# A nanobody on the helical surface of PhoU

The surface our nanobody covered was a mostly helical patch on PhoU, a phosphate-specific transport system accessory protein from Bacillota. Picture nonpolar side chains along the helices, with charged and polar ones among them. Every structure and binding outcome here was predicted by computer, and none was measured.

Our target: MVRHAFDVSLENLNLDLVRMASAVEKSIDQSILALKNKDIELAKKVVEEDDIIDDMNAEIEAKCIRLIATQQPLAKDLRLITSILKMITDLERIADQSADISELMLNIREEDYIKPLIDVPKAAEVAREMVKEAIDAYVNKDVELAKKVCKKDEIVDEYYETILMDLKNLMKKNPDNIEQGIILIQVAKYIERISDHATNLAEWVIYIITGKHETLNF

Our starting nanobody: QWQLVESGGGLVQAGGSLRLSCTASGFTGGFFLIGWYRQTAGNEREWVAFILKNGEILYADSVEGRFTISRDNAKNTVYLQMNSLKPEDTAVYYCAALAMNGEVGLLQFYWGQGTPVTVSS

A model of the two together, with the target as the first chain:
Amino acid sequence: MVRHAFDVSLENLNLDLVRMASAVEKSIDQSILALKNKDIELAKKVVEEDDIIDDMNAEIEAKCIRLIATQQPLAKDLRLITSILKMITDLERIADQSADISELMLNIREEDYIKPLIDVPKAAEVAREMVKEAIDAYVNKDVELAKKVCKKDEIVDEYYETILMDLKNLMKKNPDNIEQGIILIQVAKYIERISDHATNLAEWVIYIITGKHETLNF
Amino acid sequence: QWQLVESGGGLVQAGGSLRLSCTASGFTGGFFLIGWYRQTAGNEREWVAFILKNGEILYADSVEGRFTISRDNAKNTVYLQMNSLKPEDTAVYYCAALAMNGEVGLLQFYWGQGTPVTVSS
């Protein structure tokens, strides 16, 4: 394998990965903005544009496999490409969760939410930041930033617990709140899943750099 | 877990044809590619032709237009039709699959035993 040609190919993959991550971050932001403002047209756009992210995933996957097949990389380089393949899977799942949030919002028939949406956007912003920081850690080979991302999952978990408790109380006080309460609980769960996938991204970055893959439990 | 068994190699005159077969068994997961590599004495294995997971087919420049790779999913078999053979095609041909080894966490090539092909001038 010619190391310089391999490095050029990796740089192109890095650009594609960053481009995909940016599209995923936008999907998170737009899904929450649509939810916050009950913006039906923006929610439909988020759902429709998920196909673009699916295409990015397929293109990056094909590039990774062609590189392995034609250049037969060893050990450390296989670890890198394997990690890229895993990272794009997590990114695609994050985009799926964002589209699912928009799908859920489209099913809420009431004009008003049963409570102000304060903690949901805050949790989503932390999750989006975790995605950005994981990719920044990848680009900069920054193990400490990747570890910081893994610890931020605790912040989203705390928001999820708070949101869940508040919604349960509203459902207990007034059964008319049950249908929307269930939908909003599921929105919070999808945000929690976004942060879990962002933690996986950071763990793959740590694996690329150190050769150790650890499941971080919080 | 994976077992790849090649057949169809042999001795052939220049300009002739051979068809190689590779039957895969023990498959329990997905693969990223399946196809053929070859190795001449004293050299590293080189790629010949693949079918990728997405169905895309790739040929090395040295064989494009002469070799055709195909797959029979019902028989879990990959074929390499080699036409217009040249003496430089003489090599041991290996069936290979690329898949994730879940216990090691890496992509891994799985190889057949190899089938010799000799093209006489």
């Amino acid at each position: 394998m010619v190391r310089h040609a391999f490095d050029v190919s990796l740089e192109n993959l890095n650009l594609d990965l960053v481009r995909m991550a940016s599209a995923v971050e936008k999907s998170i932001d737009q899904s929450i903005l649509a939810l916050k403002n009950k913006d039906i047209e923006l929610a439909k756009k988020v759902v429709e544009e998920d196909d673009i992210i699916d295409d990015m995933n397929a293109e990056i996957e094909a590039k990774c496999i062609r590189l392995i097949a034609t250049q037969q990389p060893l050990a450390k380089d296989l670890r890198l490409i394997t990690s890229i393949l895993k990272m794009i899977t997590d990114l695609e799942r994050i985009a799926d969760q964002s589209a699912d949030i928009s799908e859920l919002m489209l099913n809420i028939r009431e004009e008003d939410y049963i409570k102000p949406l304060i903690d949901v956007p805050k949790a989503a912003e932390v999750a989006r930041e975790m995605v950005k920081e994981a990719i920044d850690a990848y680009v900069n080979k920054d193990v400490e930033l990747a570890k910081k991302v893994c610890k931020k999952d605790e912040i989203v978990d705390e928001y999820y617990e708070t949101i869940l408790m508040d919604l349960k109380n509203l459902m207990k006080k007034n059964p008319d709140n049950i249908e929307q309460g269930i939908i909003l609980i599921q929105v919070a769960k999808y945000i929690e899943r976004i942060s879990d996938h962002a933690t996986n991204l950071a763990e793959w970055v740590i694996y690329i750099i150190t050769g150790k893959h650890e499941t971080l439990n919080f | 877990q994976w077992q790849l068994v090649e057949s169809g190699g042999g001795l052939v005159q220049a300009g002739g044809s051979l068809r190689l077969s590779c039957t895969a068994s023990g498959f329990t997961g997905g693969f990223f590619l399946i196809g053929w590599y070859r190795q001449t004495a004293g050299n590293e294995r080189e790629w010949v032709a693949f079918i990728l997971k997405n169905g895309e087919i790739l040929y090395a420049d040295s064989v494009e237009g002469r070799f055709t790779i195909s797959r029979d999913n019902a028989k879990n078999t990959v074929y390499l039709q080699m036409n217009s053979l040249k003496p430089e095609d003489t090599a041991v041909y290996y069936c290979a699959a690329l898949a994730m080894n879940g216990e090691v966490g890496l992509l891994q090539f799985y190889w057949g035993q190899g089938t010799p092909v000799t093209v006489s001038s």

We numbered each chain sequentially, without an antibody numbering scheme. In the starting model, the binder's CDR1 lay over the target's Ile65 and Ala69, CDR2 reached its Glu61 and Arg66, and CDR3 stretched from its Ile68 to Thr82 and Tyr207. The framework joined in around the target's Ala69, Thr70 and Gln72. Each variant was built on the best design so far, the incumbent, and compared with it.

## 1. L98G

Our model estimated that L98G diminished binding. Leu98, in the binder's CDR3, had rested against the target's Ile68. Glycine has no side chain to offer, so the substitution probably left that nonpolar spot uncovered, although the variant could not be placed reliably on the target. We kept leucine.

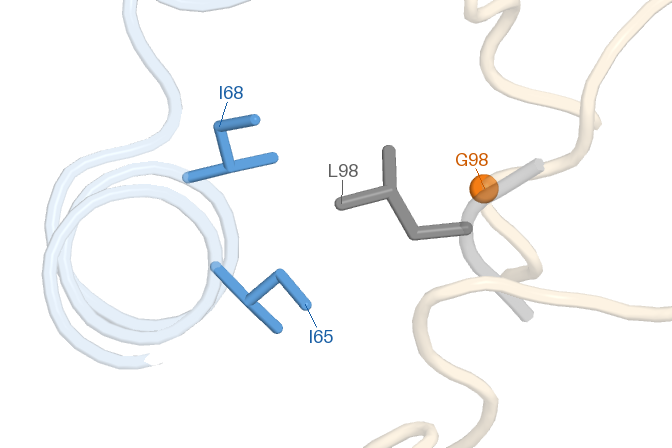
L98G beside the target's Ile65 and Ile68, with the old side chain in gray, the new in orange and target residues in blue. The close-ups each come from a single predicted structure, whose polar contacts are dashed; the discussion ignores those that don't recur across predictions.

## 2. E56W+L106S

Relative to the incumbent, E56W+L106S made the nanobody a far poorer predicted binder. Glu56 in CDR2 had formed a salt bridge with the target's Arg66, while Leu106 in CDR3 had leaned on the target's Arg79 and Tyr207. No dependable complex emerged. The lost charge, the lost nonpolar bulk or both could have been responsible, and neither substitution went forward.

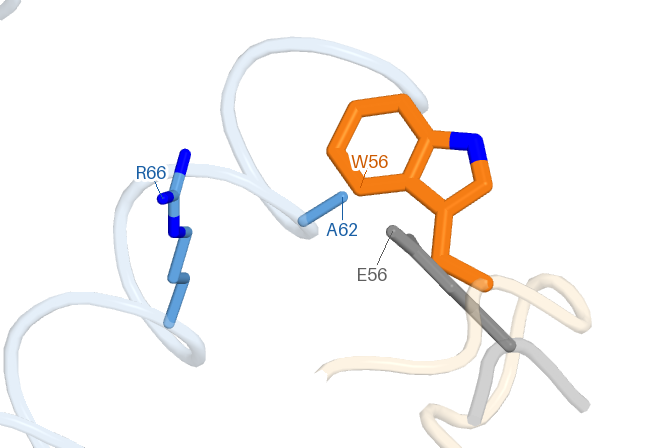
E56W with the target's Ala62 and Arg66.

## 3. L107N

With the incumbent as the baseline, L107N sharply lowered computed affinity. Leu107 in CDR3 had nestled against the target's Thr82 and Leu85, its backbone hydrogen-bonded to that threonine. Asparagine could in principle make the same backbone bond, so I suspect its shorter, polar side chain was the trouble. The model found no convincing arrangement, and leucine stayed.

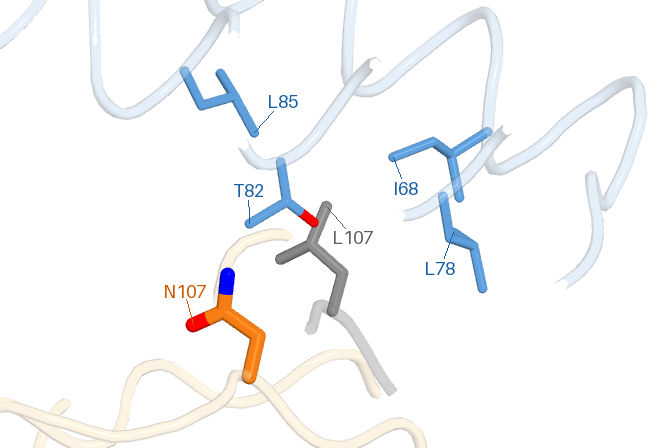
L107N laid onto the earlier design's pose, among the target's Ile68, Leu78, Thr82 and Leu85.

## 4. L98F+G105E

In silico, L98F+G105E was expected to lower affinity greatly. Within CDR3, Leu98 had covered the target's Ile68, and Gly105 had only grazed the target's Thr82. A rigid ring may have crowded the first site, or a new charge may have disturbed the second. With no trustworthy structure and both substitutions present, we could not tell. The incumbent stood.

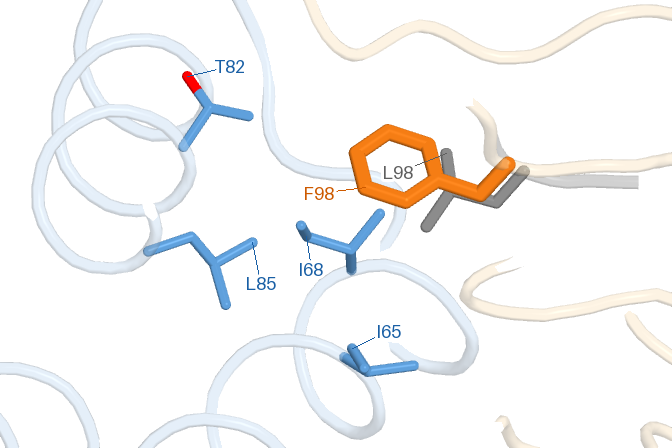
L98F with the target's Ile65, Ile68, Thr82 and Leu85.

## 5. M100Q

By our model's estimate, M100Q weakened binding. Met100 in CDR3 had lain against the target's Thr82 and Lys86. Both are polar residues, yet threonine's methyl group and lysine's carbon chain offer nonpolar surface. Glutamine is about as long as methionine, which suggested that polarity was the problem, though the variant's placement was uncertain. We set it aside.

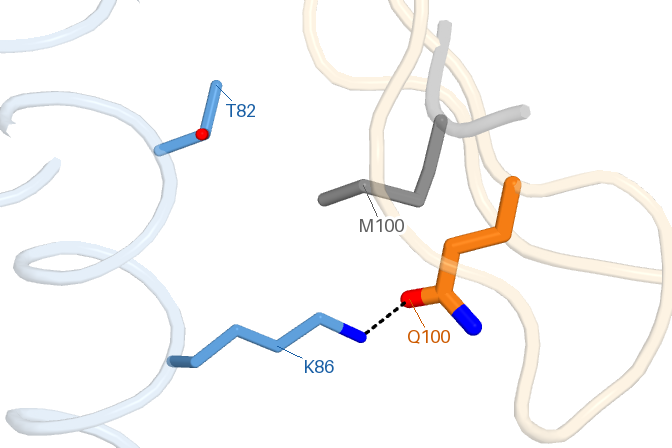
M100Q beside the target's Thr82 and Lys86.

## 6. K53I+G105K

Compared with the incumbent, K53I+G105K gave a much poorer binder in the model. Isoleucine could not replace the salt bridge from Lys53 in CDR2 to the target's Glu61. Meanwhile, a long, charged side chain appeared where the binder's Gly105 had skimmed the target's Thr82. Either might have done the damage, and the model settled on no clear complex. Both were dropped.

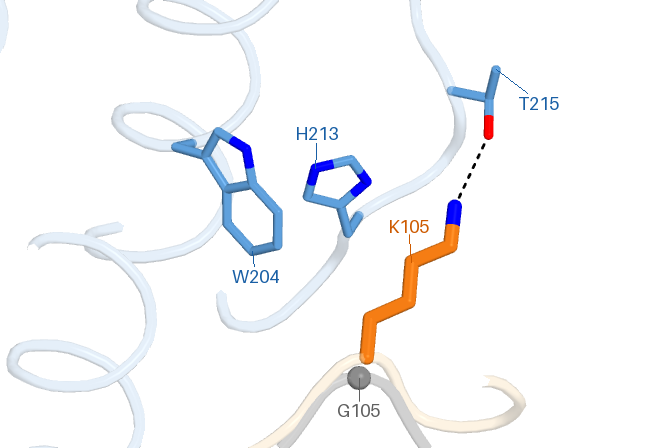
G105K with the target's Trp204, His213 and Thr215.

## 7. G105A

Taking the incumbent as our baseline, G105A kept predicted affinity about level. The binder's glycine had hardly met the target's Thr82, whereas alanine set its methyl group against the target's Trp204. There was evidently room for a side chain, but the new contact brought no clear benefit, so glycine remained.

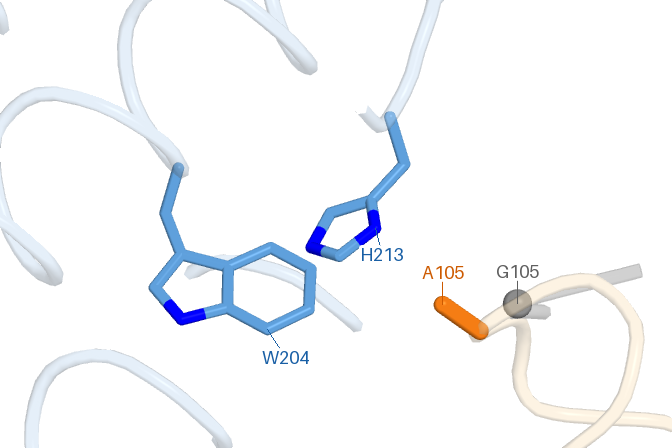
G105A beside the target's Trp204 and His213.

## 8. G105F+L107F

The calculation suggested that G105F+L107F should lower affinity. In CDR3, Gly105 had made only glancing contact, while Leu107 had fitted against the target's Thr82 and Leu85. Phenylalanine kept position 107 nonpolar, so shape may have mattered there, but the ring at 105 could equally have been at fault. We had no reliable structure to inspect, and the incumbent held.

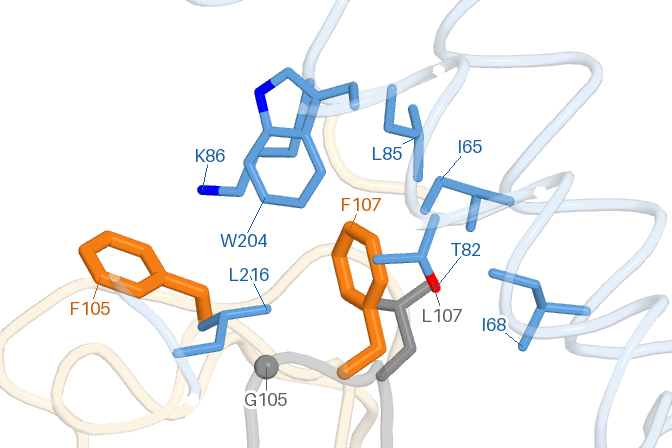
L107F and G105F with the target's Ile65, Ile68, Thr82, Leu85, Lys86, Trp204 and Leu216.

## 9. L98P+F109P

Our model estimated that L98P+F109P diminished binding severely. Leu98 and Phe109, near opposite ends of CDR3, had both pressed on the target's Ile68. Proline restricts the backbone and removes its amide hydrogen, so the pair may have distorted the loop as well as stripping away packing. No credible complex was found, and we kept neither.

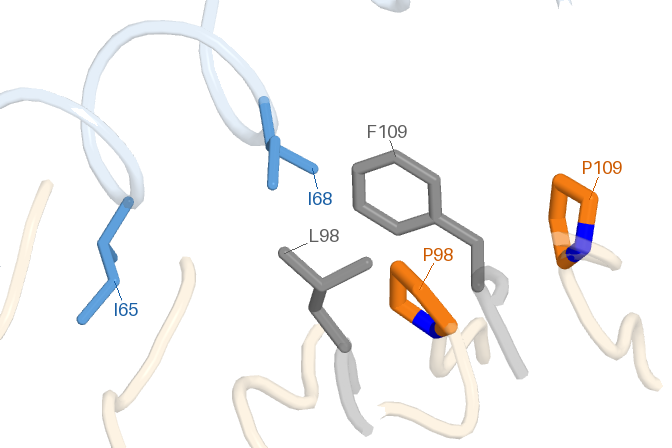
L98P and F109P with the target's Ile65 and Ile68.

## 10. L107Q

Relative to the incumbent, L107Q was predicted to make a far poorer binder. Glutamine reaches farther than asparagine, yet it too left the model without a secure placement. Together, these variants suggested that the binder's Leu107 suited the target's Thr82 and Leu85 because it was nonpolar, since an amide is costly to bury without partners. Leucine stayed.

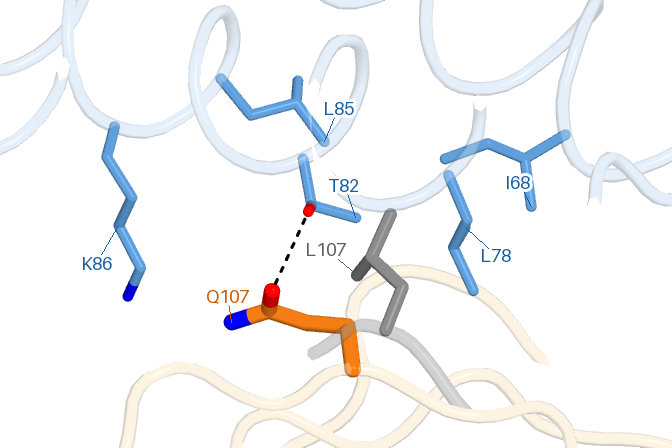
L107Q among the target's Ile68, Leu78, Thr82, Leu85 and Lys86.

## 11. E56T+L106S

Against the incumbent baseline, E56T+L106S lowered modelled affinity steeply. Again the binder gave up the charge that paired Glu56 with the target's Arg66, and the leucine that met the target's Arg79 and Tyr207. Again its placement was unresolved. A small residue at 56 did not rescue the pair, but L106S was never tried alone, so we could not divide the blame. The variant was discarded.

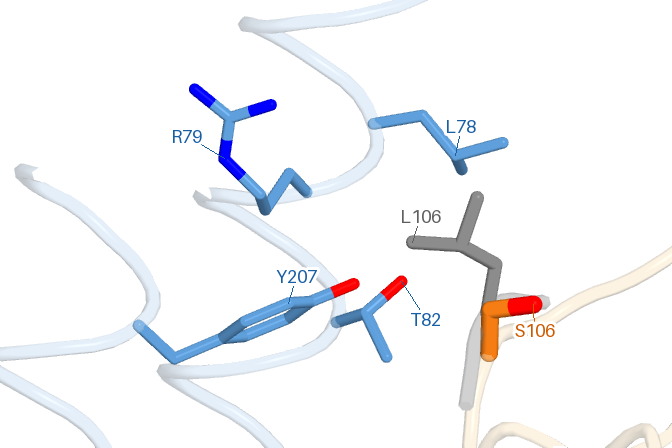
L106S with the target's Leu78, Arg79, Thr82 and Tyr207.

## 12. G30P+G105P

In silico, G30P+G105P was expected to leave affinity about the same. Position 30 in CDR1 had no consistent contact before or after. The binder's position 105 traded a light touch on the target's Thr82 for equally light ones on the target's Trp204 and Leu216. Framework Arg45 lost its backbone hydrogen bond to the target's Gln72, with no evident net cost. The incumbent remained.

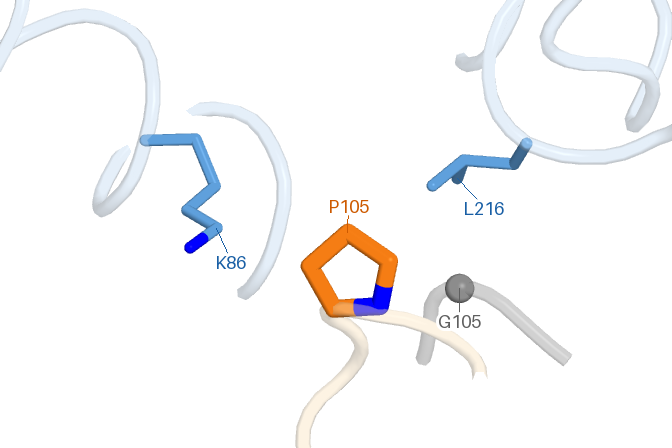
G105P near the target's Lys86 and Leu216, with the old binder laid onto the new pose.

## 13. L33Q

Our model judged that L33Q greatly diminished binding. Leu33 in CDR1 had sat on the target's Ile65 and Ala69, whose side chains cannot hydrogen-bond to an amide. That mismatch seemed the likely explanation, though the predicted complex was too uncertain to confirm it. We retained leucine.

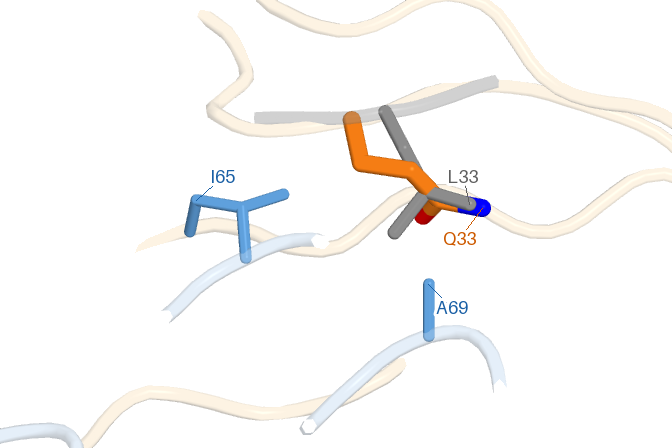
L33Q beside the target's Ile65 and Ala69.

## 14. F32Y+M100F

Relative to the incumbent, F32Y+M100F made the nanobody a better predicted binder. In CDR1, Phe32 had touched the target's Ile65; tyrosine kept that contact and added the target's Glu61 and Leu85. In CDR3, Phe100 held methionine's place on the target's Thr82 and Lys86 and also reached its Trp204 and Phe218. The binder's Leu106 gained the target's Leu78 as well.

Broader packing, including ring against ring, plausibly explained the gain, but neither substitution could be credited alone. This variant became the incumbent.

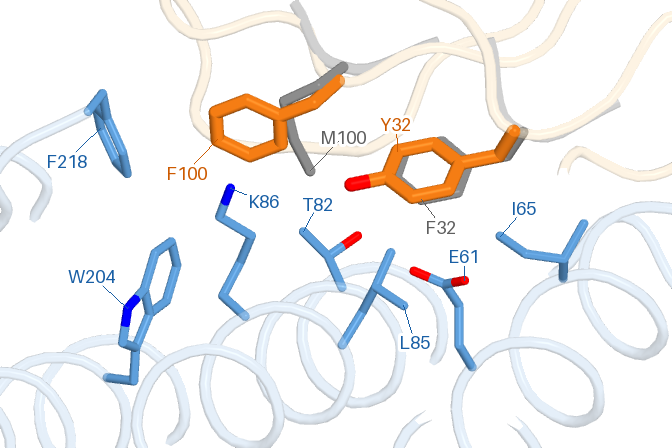
M100F and F32Y with the target's Glu61, Ile65, Thr82, Leu85, Lys86, Trp204 and Phe218.

## 15. L58D

With the new incumbent as the baseline, L58D raised predicted affinity greatly. Leu58 in CDR2 had simply rested against the target's Arg66. Aspartate preserved that contact and added a salt bridge, joining the binder's Glu56 at the same arginine. A guanidinium group can engage more than one carboxylate, so better charge matching was the likely reason. Elsewhere, the binder's Phe109 picked up the target's Gln72. We carried L58D forward.

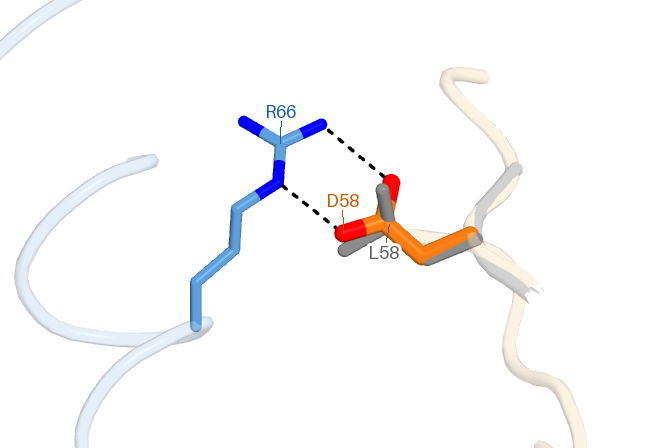
L58D beside the target's Arg66.

## 16. L33M+G105L

The calculation indicated that L33M+G105L should not appreciably alter affinity. In this incumbent, the binder's Leu33 touched the target's Ile65, and methionine added the target's Ala69. The binder's Gly105 by now made a backbone hydrogen bond to the target's Tyr207; leucine preserved it while settling against the target's Trp204, Tyr207 and His213. The contacts did not explain why this extra packing brought no gain. We kept the incumbent.

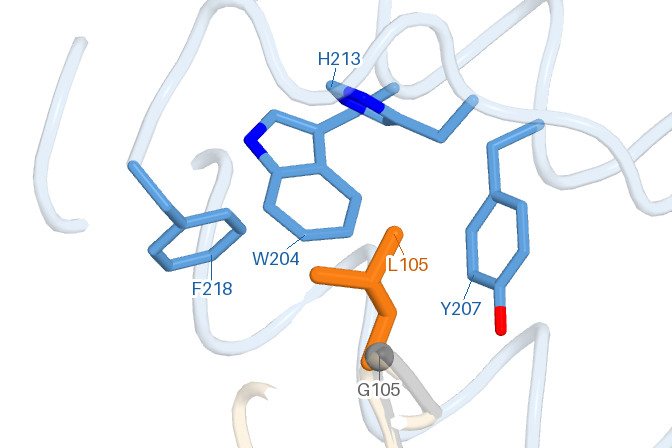
G105L with the target's Trp204, Tyr207, His213 and Phe218.

## What this surface wanted

The best design overall was F32Y+M100F+L58D, with a confidently modelled interface and far better predicted binding than the start.

Its sequence: QWQLVESGGGLVQAGGSLRLSCTASGFTGGFYLIGWYRQTAGNEREWVAFILKNGEIDYADSVEGRFTISRDNAKNTVYLQMNSLKPEDTAVYYCAALAFNGEVGLLQFYWGQGTPVTVSS

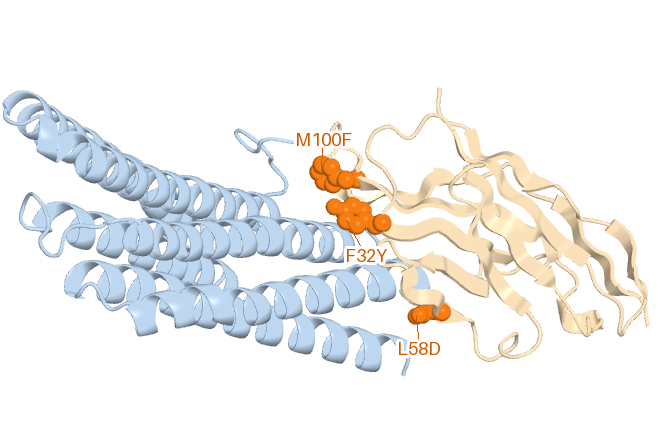
The whole final complex, with the target in pale blue, the binder in pale orange and side chains that differ from the start as orange spheres.

So what should you take away? The predictions favored a nonpolar core: binder leucines at 33, 98 and 107 over the target's Ile65, Ile68 and Leu85. Alongside them, they favored the aromatic Tyr32 and Phe100, tested only together. The binder's Leu106 and Phe109 extended the packing, though their separate contributions were never isolated. Its Tyr37, Arg45, Trp47, Phe50 and Leu52 also made contact but were never varied.

In CDR2, the predictions favored complementary charge, most clearly Asp58 facing the target's Arg66. The best design also kept Glu56 on that arginine and Lys53 opposite the target's Glu61.

They disfavored amide side chains at binder positions 33, 100 and 107, glycine at 98, the proline pair at 98 and 109, and every combination that removed a salt bridge. Position 105 accepted alanine and, in combinations, proline or leucine, but added contact there came with no predicted gain.